How does a small helical protein grip a surface where greasy side chains sit among charges of both signs, mostly on loops? That is the problem posed by this site on thymidine kinase from Bdellovibrio bacteriovorus.

The target sequence: MSEFSYVHTRGWVEVVVGSMFSGKTEELIRRLRRAEFARLQIQVFKPIIDKRYNEMAVTSHDLTTIDSTPIHDAEEIWNLLKPNTKVVGIDEGQFFGQNLVQIAQDLADRGLRVIIAGLDTDWQGKPFEPMPTLMAVAESVTKQHAVCVVCGAPASRTQRTAGGDGQVLVGTHDAYEARCRQHFKPEVDAPTLDWKLKREMEIS

The starting minibinder, 73 residues long: SIFKEVVEEAMERMGLTGYDEEELEFFVSFVFEFVLLVNDDGVITREELKEFIEKHKDFLKSRFESYREARKQ

This is the structural model for those sequences.
């Protein structure tokens, strides 16, 4: 009898969640590269936003990259999956429909390791589907935190620090910083200054 | 907020009606995070947001309806 044969051939779902600046994409890439070092065939998918332009890689903020396939809907994975694939990575999971939950489980039922990175909460820290449901059904959940720029505590909020007079509704990424629940303000707040910048502004 | 107002106006044009406050909050957050991802090298004004939503309306509508269907159990 081989009661462990199904355990060794079974897949599973891992989720890596966190806010903007949390390092979730870096963690996704790290896991995928370790699978490559173990000589497993991987495929990585991400949402396609503009049909005329496809990025061929998932890129972290520290410029770490891995090749990826942009898709419109998670159902497309079935047609794109290569026969020998053992590991499926999915970035930006929050931009797929709720059907991602069932598709991830179906992939795992076929023996694949499924690793999904995405936002579990929105910029205010409110749950943001489908990631909470994926967290509930996954065998592994890793919640990454950014570092609050005010106090150094774990941060899960995305604070807007520029604009806000009503003309600019969404700024560029440099108009935001990571904040913990204590230091997050729903309105635009002044940027947190480091020591060097504070000294330079005191000259004026 | 002006952002929420623009999204609500777009939802009316898309024929999205009968949603509750939780569904509205989901969609407003979805549009915001999607704009932030897609348009990270620029800024979005009121008119640009209207144009952005119209450009992606089928995608946005599809994701909203997917969320609502999942909540029906």
């Amino acid at each position: 009898m081989s009661e462990f044969s199904y355990v060794h051939t079974r897949g599973w779902v891992e989720v890596v969640v966190g806010s903007m600046f949390s390092g979730k994409t870096e963690e996704l890439i790290r896991r995928l590269r370790r699978a490559e070092f173990a000589r497993l065939q991987i495929q990585v998918f991400k949402p396609i936003i503009d049909k005329r332009y496809n990025e061929m890689a998932v890129t972290s903020h520290d410029l770490t990259t891995i090749d990826s396939t942009p898709i419109h809907d998670a159902e497309e994975i079935w047609n794109l999956l290569k026969p020998n694939t053992k590991v499926v990575g999915i970035d930006e999971g929050q931009f797929f429909g709720q059907n991602l939950v069932q598709i991830a489980q179906d992939l795992a039922d076929r023996g694949l390791r499924v690793i999904i990175a995405g936002l579990d909460t929105d910029w205010q820290g409110k749950p943001f589907e489908p990631m909470p449901t994926l967290m509930a059904v996954a065998e592994s959940v890793t919640k990454q935190h950014a570092v609050c720029v005010v106090c150094g505590a774990p941060a899960s909020r995305t604070q807007r620090t520029a604009g806000g007079d009503g003309q600019v509704l969404v700024g560029t990424h440099d108009a935001y910083e990571a904040r913990c629940r204590q230091h997050f303000k729903p309105e635009v707040d002044a940027p947190t200054l480091d020591w060097k910048l504070k000294r330079e502004m005191e000259i004026s | 907020s002006i952002f929420k107002e623009v999204v609500e106006e777009a939802m009316e044009r898309m024929g999205l009606t009968g949603y509750d406050e939780e569904e509205l909050e989901f969609f407003v957050s979805f549009v915001f995070e999607f704009v932030l991802l897609v348009n990270d090298d620029g800024v979005i004004t009121r008119e640009e947001l209207k144009e952005f939503i119209e450009k992606h309306k089928d995608f946005l509508k599809s994701r909203f309806e997917s969320y609502r269907e999942a909540r029906k159990q």

Every structure and binding verdict here is a prediction from modelling, with nothing measured. Each step makes substitutions in the incumbent, the best binder so far.

Problem: How does Leu36Ile + Ile44Trp + Leu49Ile affect affinity?

Solution: No discernible effect is predicted, so the incumbent stays. The pose shifts: binder residue 36 leaves target Met20, Val170 and His173 for Thr172 and Trp195, while residue 44 trades its backbone hydrogen bonds for packing against target Lys196. Gains may offset losses.

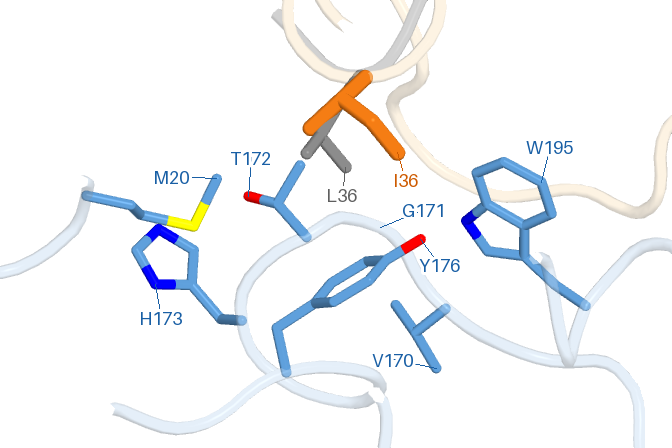
Leu36Ile near target Met20, His173 and Trp195, with the old side chain gray, the new one orange and target residues blue. Only one of the repeated predictions is pictured each time, with dashes for its possible hydrogen bonds; the text goes by what most predictions agree on, which may be fewer bonds.

Problem: Is Phe32Trp an improvement or a regression?

Solution: Probably a regression in predicted binding, and it is dropped. The larger ring on helix 2 adds a hydrogen bond to target Tyr176, but binder Leu36 loses its backbone bond to target His173. The extra bulk may unsettle its neighbours.

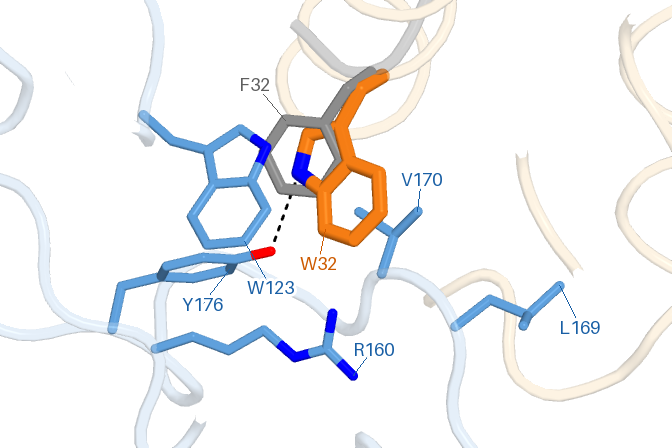
Phe32Trp with target Trp123, Val170 and Tyr176.

Problem: Briefly, what should we expect of Ile2Glu + Asn39Leu + Val43Gly?

Solution: It is expected to enhance binding, and becomes the incumbent. In the binder's loop, Leu39 packs against target Val170, where asparagine had no steady partner, and Gly43 only grazes target Val168. On helix 1, Glu2 still meets target Leu169, while binder His56 gains a hydrogen bond to target Asp50. Added hydrophobic burial may help, but no single substitution can take the credit.

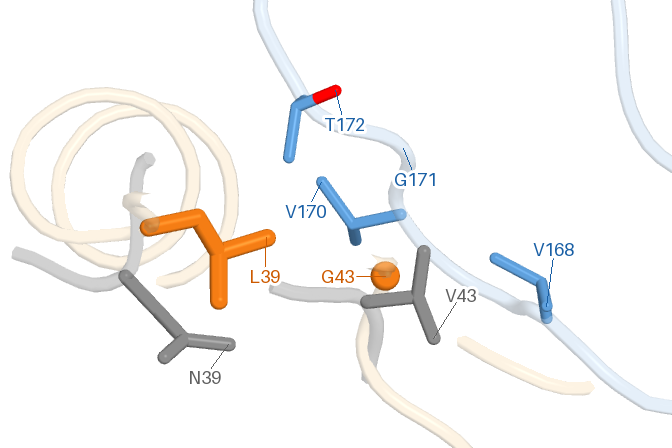
Val43Gly and Asn39Leu beside target Val168 and Val170.

Problem: Would we regret ordering Arg63Gln?

Solution: Probably; predicted binding is far worse, so arginine stays. From helix 3, it hydrogen-bonds to the backbone of target Phe95 and lies against Phe96 and Gly97. The shorter, neutral glutamine may be unable to do this, but the variant cannot be placed reliably enough to tell.

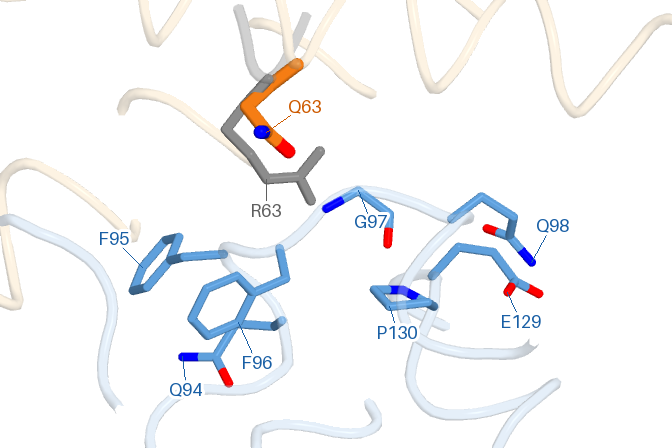
Arg63Gln near target Phe95, Phe96 and Gly97.

Problem: Does Val38Trp favour or disfavour binding?

Solution: Neither, by prediction, and valine remains. Tryptophan on helix 2 keeps target Ile49 and adds hydrogen bonds to the backbone of Asp50 and Lys51. Binder His56 meanwhile lets go of target Asp50, perhaps cancelling the gain.

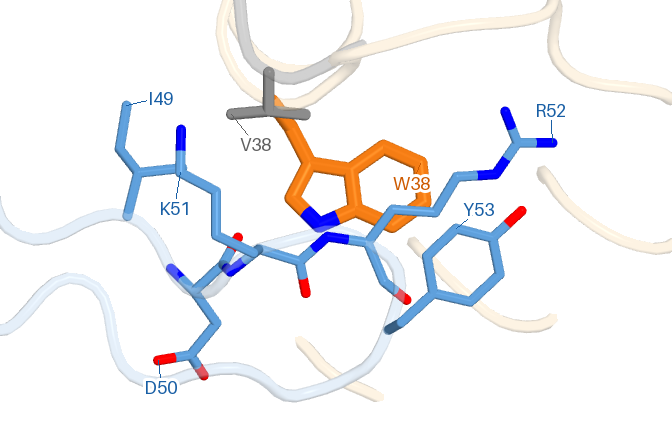
Val38Trp with target Ile49, Asp50, Lys51 and Arg52.

Problem: Does His56Tyr make the association less stable?

Solution: Yes, the modelled association is less stable, and we keep histidine. Tyrosine on helix 3 still hydrogen-bonds to target Asp50 but no longer packs against it, and binder Leu37 and Val38 lose target Ile49. Its polar contacts may not repay that lost packing.

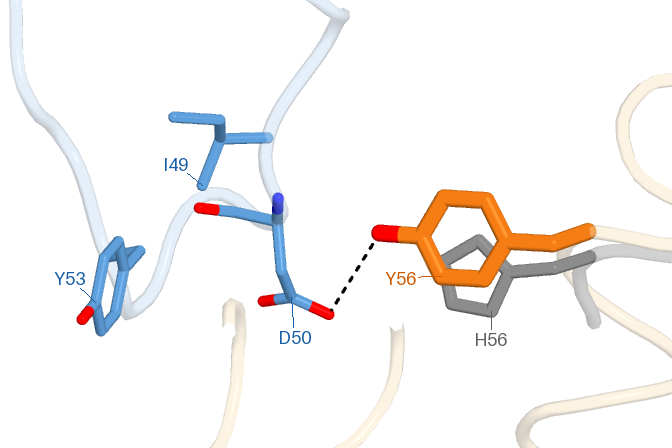
His56Tyr beside target Ile49, Asp50 and Tyr53.

Problem: What does Phe34Leu + Leu37Tyr + Ser66Asp do to affinity?

Solution: Predicted affinity hardly moves, and the incumbent stands. Binder Leu34 retains target Ile49 and Phe95, and Tyr37 adds hydrogen bonds to target Lys51 and Asn54. Binder residue 66, however, loses its bond to the backbone of target Gln98 and brings a negative charge near target Asp73. Opposing effects could be hiding here.

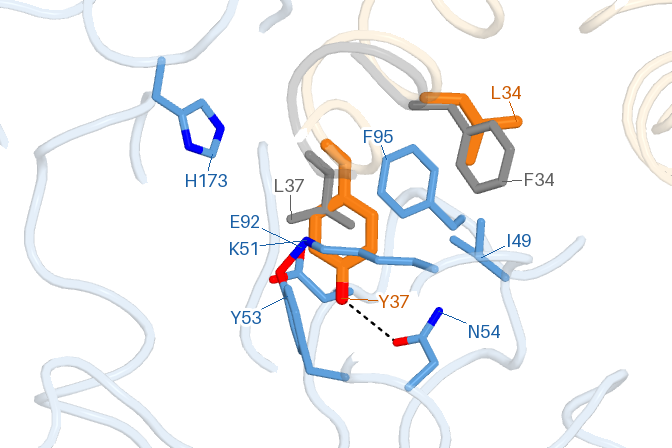
Leu37Tyr and Phe34Leu with target Ile49, Asn54 and Phe95.

Problem: Does Glu33Tyr improve on the incumbent or fall behind it?

Solution: Neither; it is predicted to perform on par and is set aside. The ring on helix 2 keeps glutamate's bond to the backbone of target Trp123 and adds packing against Met20 and Asp122. Possibly offsetting this, binder Ser29 loses target Asp122, and binder Glu25 loses its salt bridge to target Lys126.

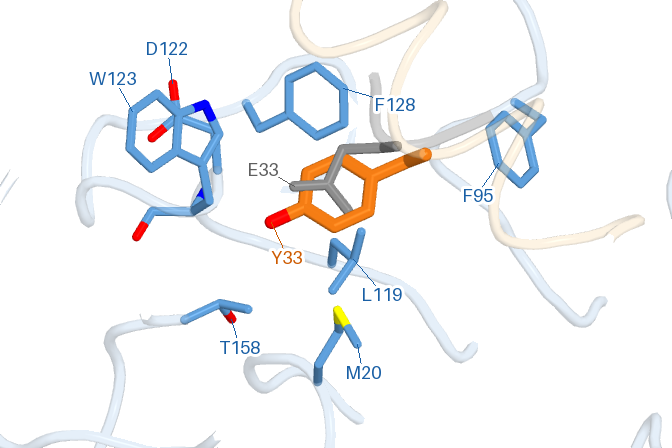
Glu33Tyr among target Met20, Asp122, Trp123 and Phe128.

Problem: In short, what is the expected effect of Phe52Tyr?

Solution: Essentially none is expected, so phenylalanine stays. This helix 3 residue exchanges target Tyr53 for Arg52, Met56 and a hydrogen bond to the Asp50 backbone. Binder His56 loses its own bond to that aspartate, suggesting an even trade.

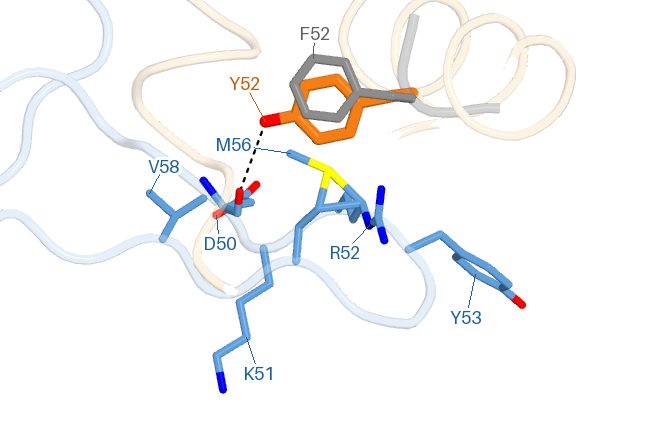
Phe52Tyr near target Asp50, Arg52, Tyr53 and Met56.

Problem: Is Phe26Leu + Leu37Thr + Ile44Met an order we would regret?

Solution: Probably; computed binding is much worse, and the set is rejected. Binder residue 26 loses target Phe128, and residue 37 loses target Ile49 and Glu92, while Met44 preserves the binder loop's backbone bonds. The smaller side chains on helix 2 are plausible culprits, though this step cannot separate them.

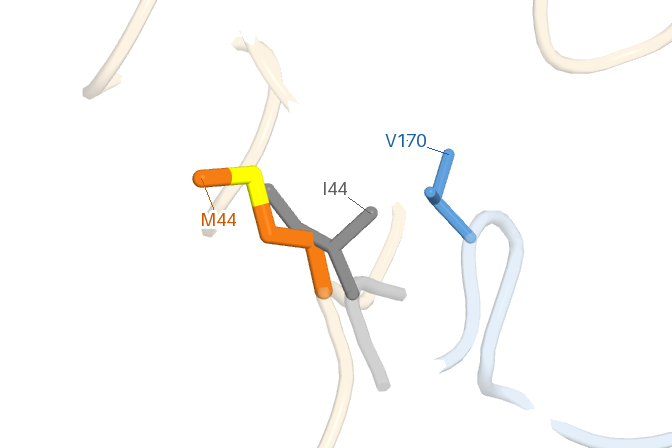
Ile44Met beside target Val170.

Problem: Does Lys55Arg work for or against binding?

Solution: It does neither in the model, and is not kept. This helix 3 residue swaps packing against target Tyr53 for a salt bridge with Asp50. Binder Arg63 loses its bond to the backbone of target Phe95, which may absorb any benefit.

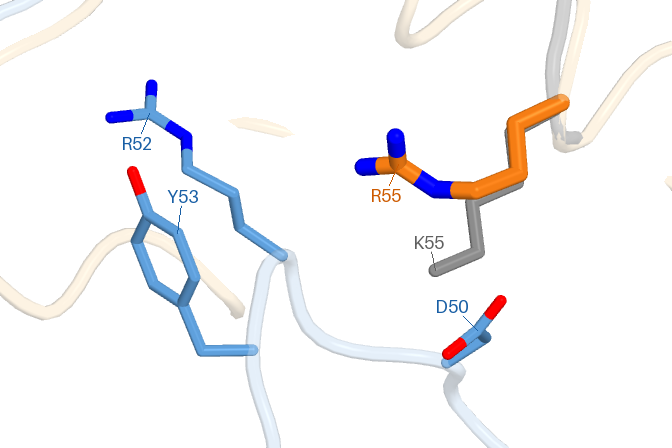
Lys55Arg with target Asp50, Arg52 and Tyr53.

Problem: Does Phe26Leu alone make the complex less stable?

Solution: Yes, it is predicted to be far less stable, so phenylalanine stays. Leucine loses target Phe128 and merely brushes Pro127, and the salt bridge from binder Glu25 to target Lys126 disappears. Hydrophobicity alone seems insufficient without the ring's reach and flat face. This substitution could explain much of the loss in the earlier triple containing it.

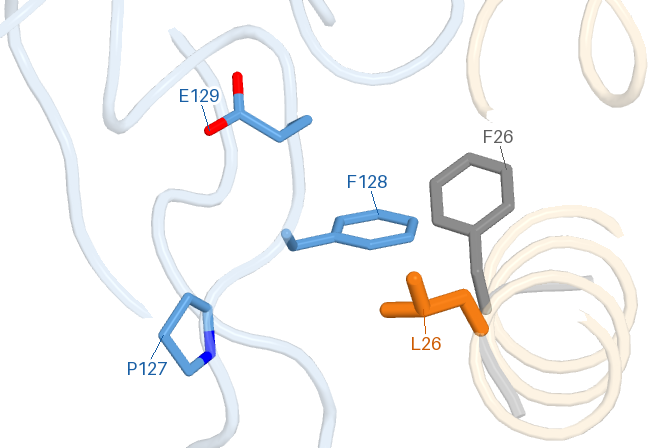
Phe26Leu beside target Pro127, Phe128 and Glu129.

Problem: How does affinity respond to Lys55Glu?

Solution: Predicted affinity increases slightly, giving a new incumbent. Where lysine rests against target Tyr53, glutamate forms a salt bridge with target Arg52. The nearby negative charge of target Asp50 may limit the reward.

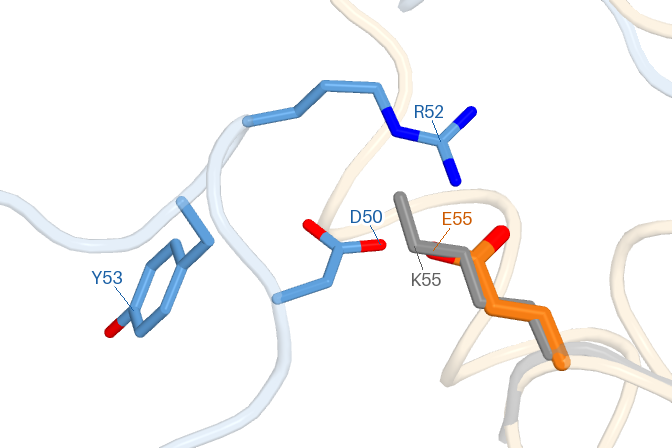
Lys55Glu with target Asp50, Arg52 and Tyr53.

Problem: Is Leu37Tyr + Gly43Glu + Ile44Leu an advance or a setback?

Solution: Neither; modelled binding is on par, and the incumbent holds. Binder residue 37 trades target Tyr53 for Ile49, Glu43 settles against target Val168 and Gly171, and binder Leu44 keeps the backbone bonds. Binder Leu36, however, loses packing against target Met20 and His173, possibly masking a gain.

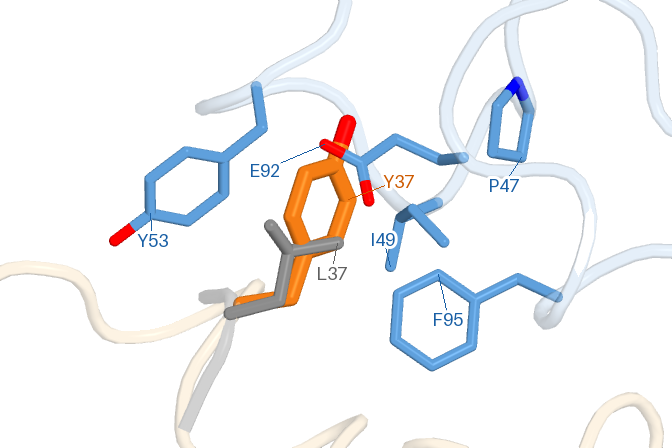
Leu37Tyr, as part of the triple, with target Ile49, Tyr53, Glu92 and Phe95.

Problem: What should we expect of Leu37Tyr by itself?

Solution: It is expected to enhance binding, and is carried forward. Tyrosine again trades target Tyr53 for Ile49 while holding Glu92 and Phe95, now with no losses elsewhere. A ring with a polar tip plausibly suits this partly greasy, partly charged patch, and its earlier companions may have concealed that.

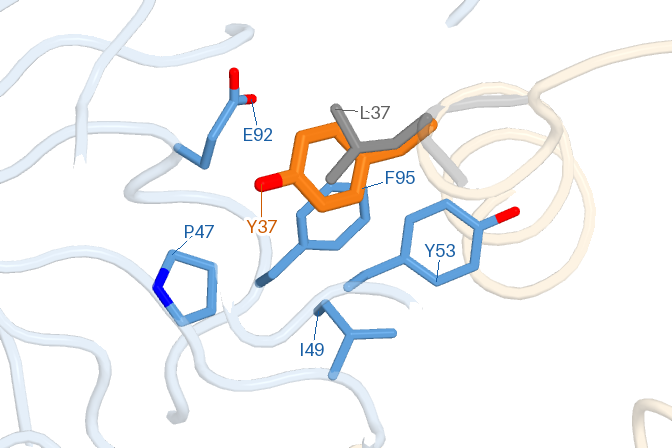
Leu37Tyr with target Ile49, Tyr53, Glu92 and Phe95.

Problem: Is Gly43Asn favourable or unfavourable for binding?

Solution: It is predicted to disfavour binding, and glycine stays. Asparagine turns glancing contacts into packing against target Val168 and Gly171 and bonds to the Thr172 backbone. Yet binder Leu36 loses packing against target Met20 and His173, as in the variant with Glu43. These side chains may nudge the target's loop away.

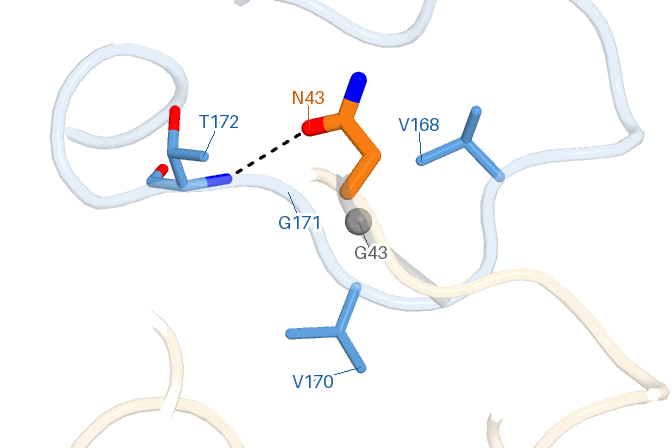
Gly43Asn near target Val168, Gly171 and Thr172.

The best design overall carries Ile2Glu + Leu37Tyr + Asn39Leu + Val43Gly + Lys55Glu. It is predicted to bind far better than the start, with a confidently modelled interface.

Its sequence: SEFKEVVEEAMERMGLTGYDEEELEFFVSFVFEFVLYVLDDGGITREELKEFIEEHKDFLKSRFESYREARKQ

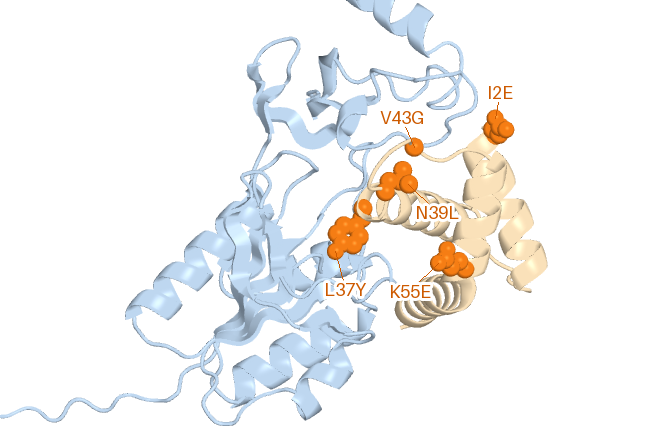
The final complex, with the target pale blue, the binder pale orange and the substituted side chains as orange spheres.

What, then, does this target want? The predictions favour a largely hydrophobic face on binder helix 2: an aromatic ring at 26 against target Phe128, and tyrosine at 37 against target Ile49, Glu92 and Phe95. Binder Phe30, Phe32, Phe34 and Leu36 extend that face. In the binder's loop, they favour Leu39 and Gly43, adopted together with Glu2, while residue 44 pairs its backbone with target Leu169 and Val170. On helix 3 they favour arginine at 63 to reach the target backbone, histidine at 56 for target Asp50 and, mildly, glutamate at 55, although its salt bridge is absent from the final model.

They disfavour shortening binder Phe26 or Arg63, and enlarging His56, Gly43 or probably Phe32. Extra contacts seem to earn little when they displace existing ones.